The binder covers a mostly helical surface of its target, a DUF2555 domain-containing protein from Oscillatoriales, where acidic side chains sit among aliphatic and aromatic ones. The binder is a nanobody, numbered sequentially along its chain rather than by an antibody scheme. Every structure and binding outcome here comes from computation, and none is measured.

Target sequence: MGATTISTRDITSMTEADIEKLAIRLELDDYTDPFEGLNDWHLLRAIAFRRPELVEPYIYLLDLQPYDEG

Starting nanobody: QVQLQESGGGLVQAGSSLRLACAATGSTSSINAIGWYRQAPGKQRGMVAIILSTGGTGYADSVKGRFTISRDNAKNTVYLQMNSLKPEDTATYYCHARVYVRSGGYSATYDYWGQGTQVTVSS

A model of the two together, with the target as the first chain:
Amino acid sequence: MGATTISTRDITSMTEADIEKLAIRLELDDYTDPFEGLNDWHLLRAIAFRRPELVEPYIYLLDLQPYDEG
Amino acid sequence: QVQLQESGGGLVQAGSSLRLACAATGSTSSINAIGWYRQAPGKQRGMVAIILSTGGTGYADSVKGRFTISRDNAKNTVYLQMNSLKPEDTATYYCHARVYVRSGGYSATYDYWGQGTQVTVSS
């Protein structure tokens, strides 16, 4: 699915609710396809770069995902 | 440090409701996510429900529509309202809290677990 390309406009249009849903998906870590989890992790990272104020409560997820490396 | 104490488990009939509570003490303002896992004998521990410090909630598909997680910040307590219970919900339910620390160029994640409360649902 080529629609997963992250653009500046996509990030700029995301609301607090969108980012919260993303964080919940990452916390649940109930991905059938592990690459979906990796895509969500990269999306969160891209948002953190462009709009860090929106992701501050969720930044810890960038240190956890995609799996506990120990 | 965070300490978690679960309560509210028991033996109930299928179709019944139970409400679990998880009382948190210690450095509770540092909790980024708190929620519930469950483990049946011979099974892996699985996520049930979470609530983020921001108030967002998430649920495993097997409990959506039947379970509701909520938080009382004044009491530092998280609740799991479990409705329409099924025998498949039988498990030990564990409260879990995630704390993230970032200071001086380092970061660490800490996971805290309660001792568990048993929920048994008979048919």

At the start, the binder's CDR2 lies against the target's Glu20, Ile24, Glu27, Leu28, Pro57 and Tyr58. CDR3 reaches Glu27, Ile59, Tyr60, Asp63 and Leu64, while CDR1 meets Tyr60. Each step mutates the baseline, the best design so far.

Step 1 is L52D, in CDR2. Predicted recognition of the target is far poorer. The binder's Leu52 rests against the target's Ile24 and Tyr58, and with aspartate there the complex has no reliable placement. A carboxylate probably suits neither these greasy partners nor the acidic residues nearby. Leucine stays.

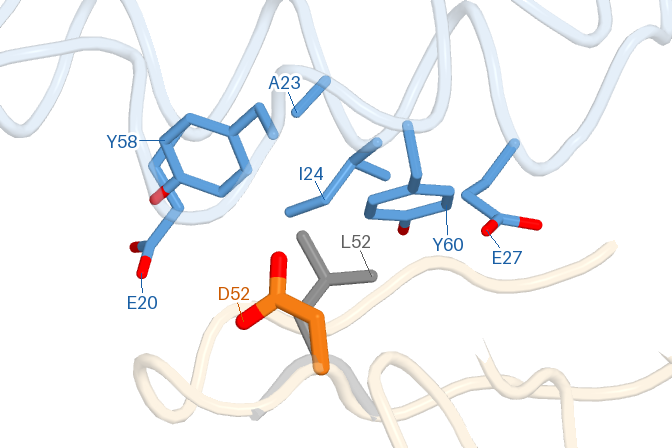
L52D laid onto the earlier pose near the target's Ile24, Glu27 and Tyr58, with the old side chain gray, the new one orange and target residues blue. In every panel, a dashed line is a polar contact in that particular model; only those that persist from model to model count as bonds in the text.

Step 2 is A108G, in CDR3. The variant is predicted to bind more favorably than the baseline. The binder's Ala108 has no lasting contact, glycine only grazes the target's Asp63, and the binder's Ile50 loses the target's Leu28. These contacts do not explain the gain, though extra backbone freedom might. A108G joins the baseline.

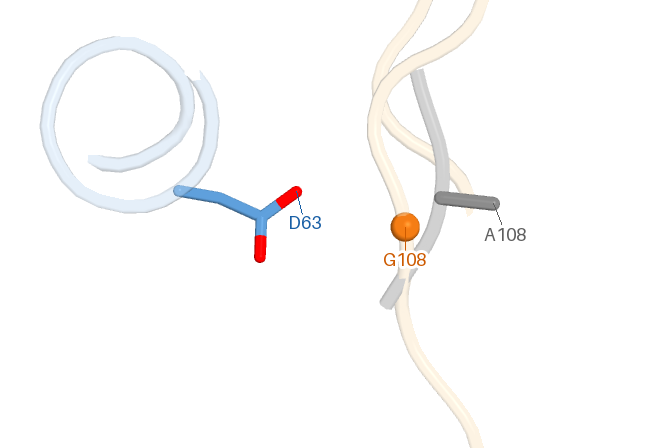
A108G beside the target's Asp63.

Step 3 combines N32L in CDR1, G58Y in CDR2 and G108D in CDR3. Predicted binding is far lower. In the baseline, the binder's Asn32 leans on the target's Tyr60, Gly58 skims the target's Ile24 and Leu28, and Gly108 skims its Asp63. The variant cannot be placed with confidence. Crowding at position 58 or charge repulsion at 108 could be responsible, but neither is isolated. All three are dropped.

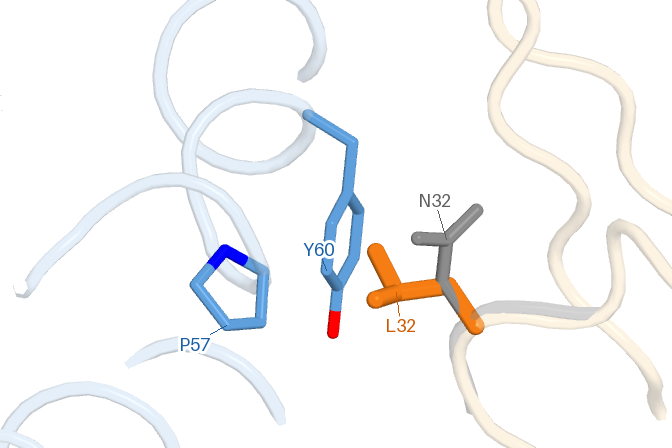
N32L laid onto the earlier pose, with the target's Pro57 and Tyr60.

Step 4 combines N32S, T54A and G58Y. Computed binding comes out far weaker than for the baseline, and no dependable pose emerges. Alanine removes the hydroxyl of the binder's Thr54, a CDR2 residue that hydrogen-bonds to the target's Glu20 and Tyr58 and touches its Pro57. The other mutations shorten the side chain facing the target's Tyr60 and again put a ring where glycine sits. The cause cannot be singled out, and the baseline stands.

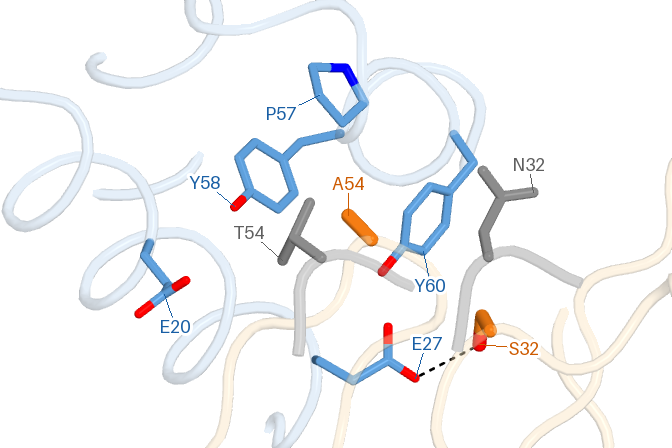
T54A and N32S near the target's Glu20, Glu27, Pro57, Tyr58 and Tyr60.

Step 5 combines G56A in CDR2 with Y100H and S107Y in CDR3. Modelled recognition of the target is better, and the pose shifts. The binder's Ala56 rests on the target's Glu20, where glycine made a backbone hydrogen bond. Its Tyr100 lay against the target's Ile59, Tyr60 and Asp63, whereas His100 meets Tyr60 and Leu64 and hydrogen-bonds to Glu27. Its Ser107 had no steady partner in the baseline, whereas Tyr107 covers the target's Asp63 and Leu64.

The binder's Ile50 also trades the target's Glu27 for Ile24 and Leu28, Leu52 gains Glu27, and Thr54 loses its bond to Glu20. A compact donor ring and a broad aromatic face plausibly suit this mixed acidic and nonpolar patch, but the credit is shared. All three carry forward.

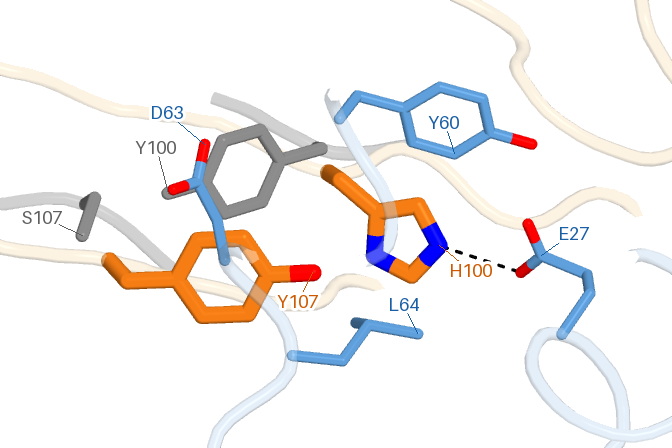
Y100H and S107Y with the target's Glu27, Tyr60, Asp63 and Leu64, the old binder laid onto the new pose.

Step 6 is A33L, in CDR1. In the modelled complex, the variant is expected to bind less favorably than the baseline. Both alanine and leucine touch the target's Glu27, but the binder's neighboring Asn32 loses the target's Tyr60. The larger side chain may push CDR1 out of place without finding a new partner. Alanine stays.

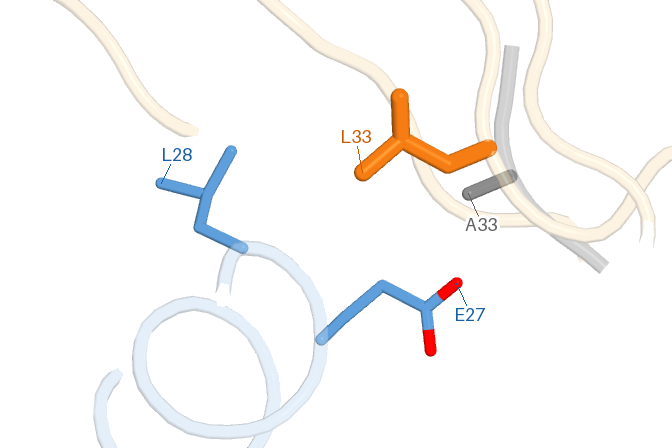
A33L next to the target's Glu27 and Leu28.

Step 7 combines A56Y, H100N and T109M. Expected binding is far lower, with no trustworthy arrangement of the complex. The binder's small Ala56, against the target's Glu20, becomes bulky, and His100 loses the ring that sits among the target's Glu27, Tyr60 and Leu64. Thr109 in CDR3, which only brushes that leucine, becomes longer. Any of these could contribute, and none is kept.

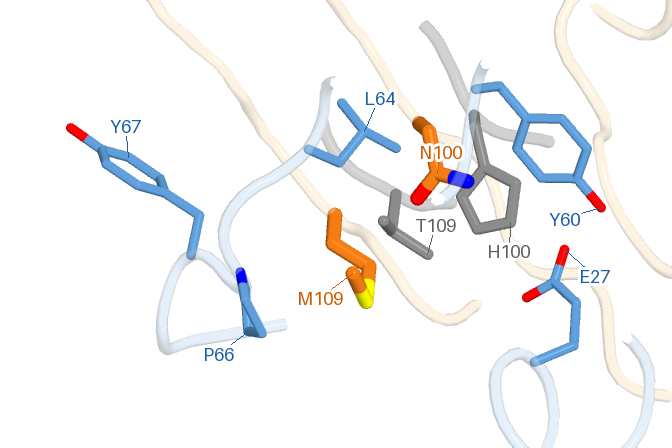
H100N and T109M near the target's Glu27, Tyr60, Leu64, Pro66 and Tyr67.

Step 8 is I50N, in CDR2. Predicted binding comes out weaker than for the baseline. The binder's Ile50 spans the target's Ile24 and Leu28, while asparagine keeps only Leu28. A polar amide is probably a poor match for these aliphatic side chains, and isoleucine remains.

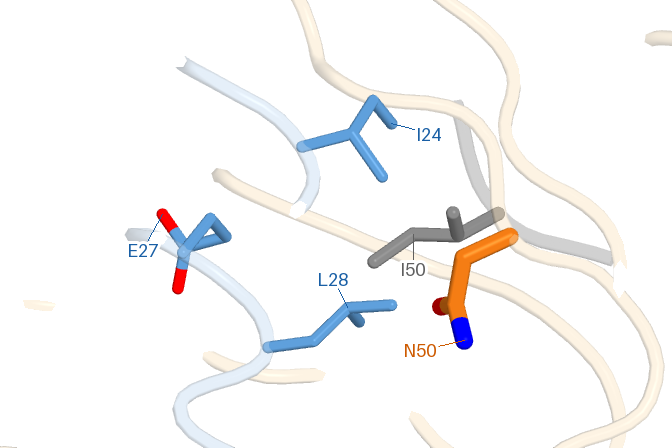
I50N facing the target's Ile24, Glu27 and Leu28.

Step 9 is Y107W. Computed recognition of the target is far poorer. The binder's Tyr107 lies across the target's Asp63 and Leu64, but tryptophan hardly reaches Asp63 and the pose moves. The binder's Arg98 gains the target's Tyr60 and Leu64 but loses its hydrogen bond to the Glu27 backbone. Its Ala33 and Leu52 let go of the target's Glu27 and Ala23, respectively. The larger ring apparently cannot sit where tyrosine does, so tyrosine stays.

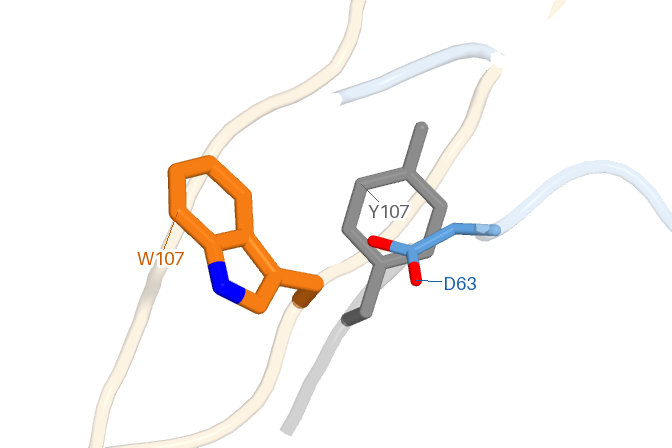
Y107W beside the target's Asp63, the old binder laid onto the new pose.

Step 10 is L52F. The variant is predicted to bind far less favorably than the baseline. Phenylalanine keeps leucine's contacts with the target's Ala23, Ile24 and Glu27 and adds Tyr58, but the pose shifts. The binder's Ile50 leaves the target's Ile24 and Leu28 for Glu27, and Ala33 loses Glu27. The ring seems to gain its contact at the cost of the neighboring nonpolar fit. The mutation is set aside.

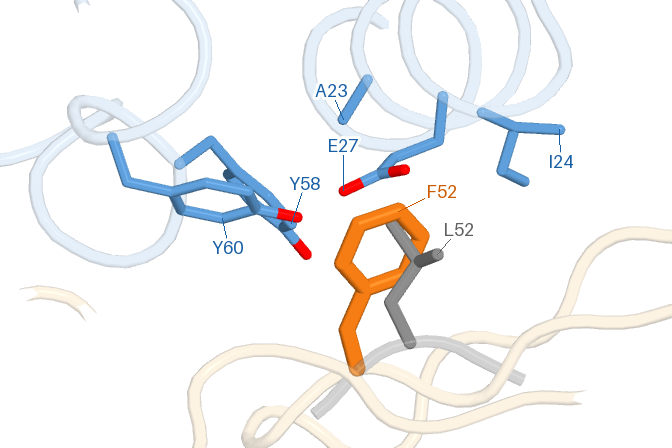
L52F among the target's Ala23, Ile24, Glu27, Tyr58 and Tyr60.

Step 11 is Y107N. Modelled binding is lower. Asparagine makes only glancing contact with the target's Asp63 and gives up Leu64. Taken with the tryptophan result, this suggests that the site favors tyrosine's particular size and shape, and the baseline keeps it.

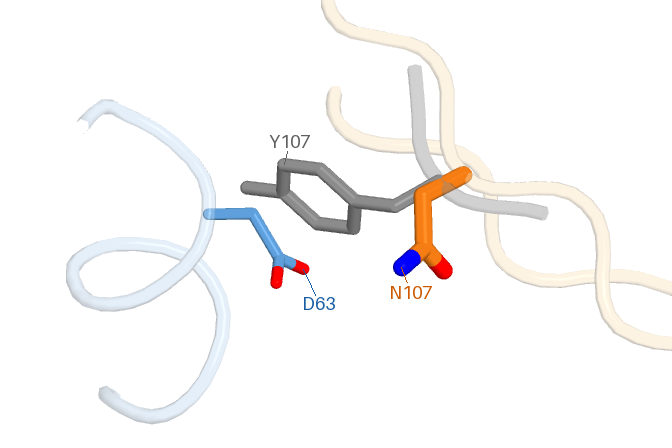
Y107N near the target's Asp63, the old binder laid onto the new pose.

Step 12 combines R98F, H100Y and R102S, all in CDR3. Predicted binding comes out far weaker than for the baseline, and the pose is unresolved. In the baseline, the binder's Arg98 hydrogen-bonds to the backbone of the target's Glu27, His100 bonds to the same glutamate, and Arg102 forms a salt bridge with the target's Asp63. Removing both positive charges from an acidic interface is a likely cause, although the mutations are not separated. All are discarded.

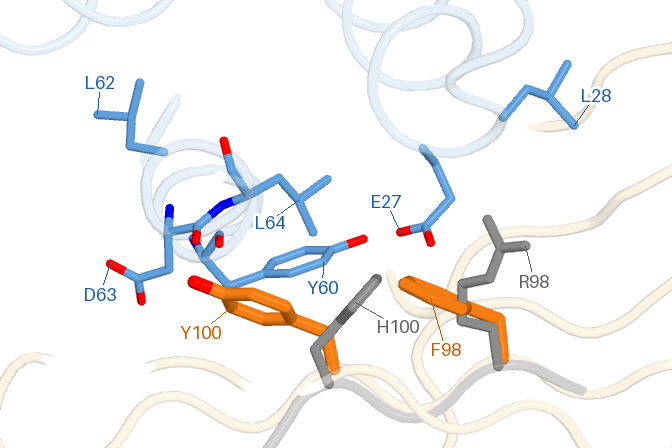
H100Y and R98F laid onto the earlier pose, near the target's Glu27, Leu28, Tyr60, Asp63 and Leu64.

Step 13 combines N32S, L52I and Y107D. Predicted recognition of the target is poorer. The binder's Ser32 swaps contact with the target's Tyr60 for a hydrogen bond to Glu27, and Ile52 swaps the target's Ala23 for Tyr58. Asp107 finds no stable partner, perhaps repelled by the target's Asp63. The binder's Thr54 also loses its bond to the target's Tyr58. The loss fits the other replacements of Tyr107 but cannot be assigned to that position alone. The baseline holds.

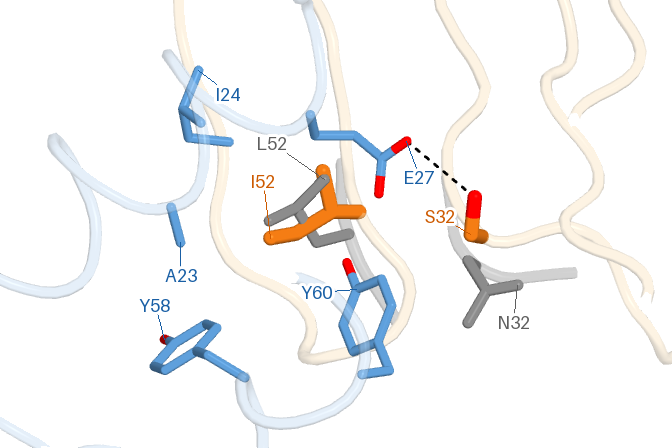
L52I and N32S with the target's Ala23, Ile24, Glu27, Tyr58 and Tyr60.

Step 14 is T54G. In the modelled complex, the variant is expected to bind more favorably than the baseline. The binder's Thr54 touches the target's Pro57 and Tyr58 and hydrogen-bonds to the latter. Glycine gives up the packing but bonds to that tyrosine through its backbone, and the binder's Ala56 gains both a backbone hydrogen bond and packing with the same residue. Removing the side chain probably lets CDR2 settle closer around the ring. T54G enters the baseline.

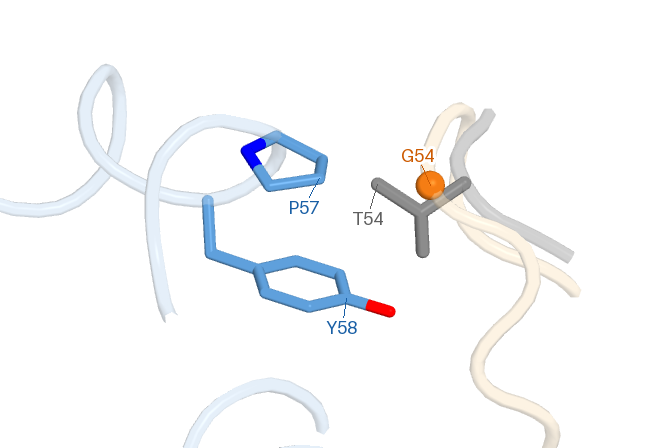
T54G beside the target's Pro57 and Tyr58.

Step 15 is N32D. Computed binding is lower. The binder's Asn32 now both leans on the target's Tyr60 and makes a backbone hydrogen bond with it, and aspartate keeps only the packing. Since the two are nearly the same size, the lost bond or the added negative charge is the likely cause. Asparagine stays.

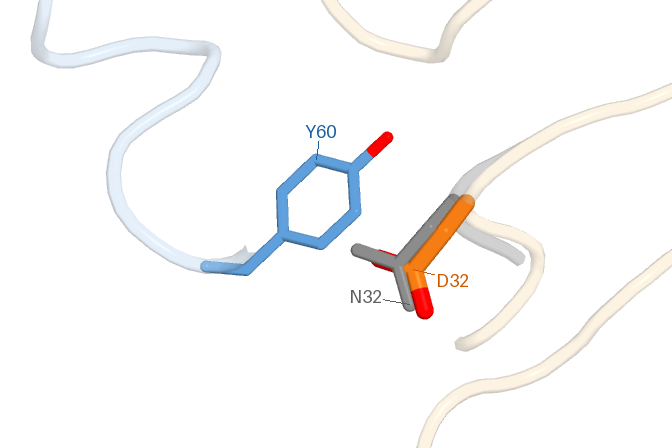
N32D against the target's Tyr60.

Step 16 is H100N. Modelled binding comes out weaker than for the baseline. Asparagine still touches the target's Tyr60 but loses histidine's hydrogen bond and packing with Glu27, and the binder's Arg102 no longer lies against the target's Asp63. The shorter amide seems unable to span Glu27 and Tyr60, so histidine is retained.

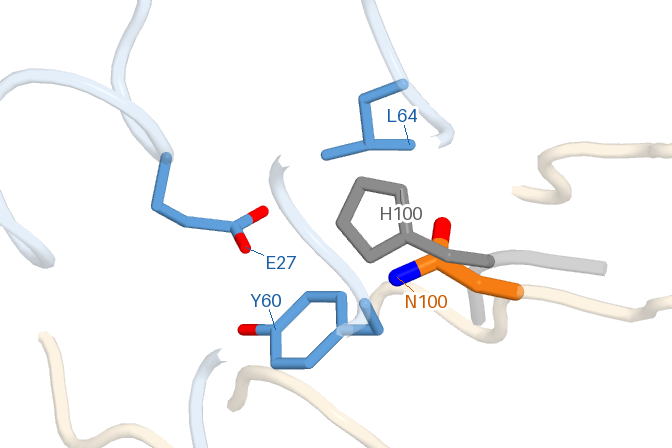
H100N near the target's Glu27, Tyr60 and Leu64.

Step 17 combines N32F, G58Y and Y107R. Expected recognition of the target is far poorer, and no credible pose appears. The mutations replace the binder's Asn32 at the target's Tyr60, Gly58 near its Ile24, and Tyr107 over its Asp63 and Leu64. Every variant containing G58Y fares this way, which hints at crowding, but that mutation never appears alone. None carries forward.

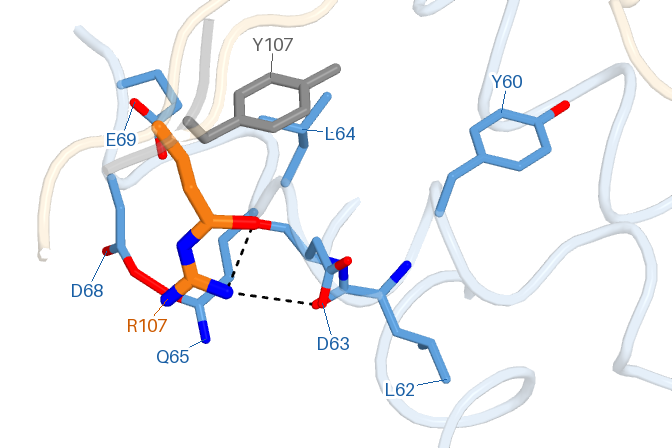
Y107R near the target's Tyr60, Asp63, Leu64, Asp68 and Glu69.

Step 18 is A56G. The variant is predicted to bind far less favorably than the baseline and cannot be reliably positioned. The binder's Ala56 nestles among the target's Glu20, Ile24 and Tyr58, with a backbone hydrogen bond to the tyrosine. The starting design accommodates glycine here, so the effect seems to depend on context. The reversion now removes a well-placed methyl group and leaves glycines at binder positions 54 to 56, which may make the loop too mobile. Alanine stays.

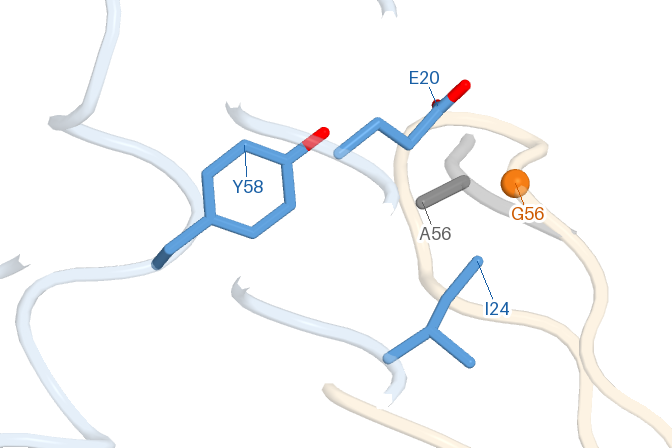
A56G among the target's Glu20, Ile24 and Tyr58.

The overall best is the design from step 14, carrying T54G, G56A, Y100H, S107Y and A108G. It is predicted to bind far better than the start, with a confidently modelled interface.

Final nanobody: QVQLQESGGGLVQAGSSLRLACAATGSTSSINAIGWYRQAPGKQRGMVAIILSGGATGYADSVKGRFTISRDNAKNTVYLQMNSLKPEDTATYYCHARVHVRSGGYYGTYDYWGQGTQVTVSS

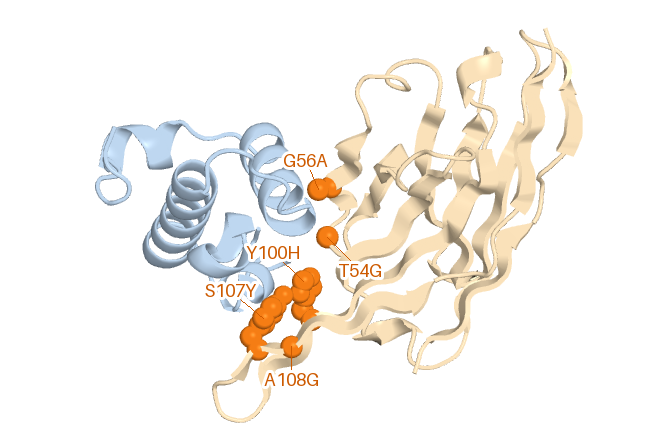
The whole final complex, with the target pale blue, the binder pale orange and side chains that differ from the start as orange spheres.

Against the target's Ala23, Ile24 and Leu28, the predictions favor aliphatic side chains: the binder's Ile50 and Leu52, with framework Met47 alongside. Around the target's Tyr58 they favor Gly54 and Ala56, small residues that bond through their backbones. At the target's Glu27 and Tyr60, the preferred binder has a small Ala33, a neutral Asn32 and His100 spanning both partners. Its Arg98 and Arg102 form salt bridges with the target's Glu27 and Asp63, though neither arginine is tested alone. Tyr107 covers the target's Asp63 and Leu64, with glycine favored over alanine at binder position 108.

The predictions disfavor aspartate at binder positions 32 and 52, asparagine at 50, 100 or 107, extra bulk at 33, 52 or 107, and glycine at 56 in the final design. Tyrosine at binder position 58 is suspect on the evidence of combinations only. Overall, they favor a binder with snug nonpolar contacts, a compact CDR2 and hydrogen-bond donors facing the target's acids.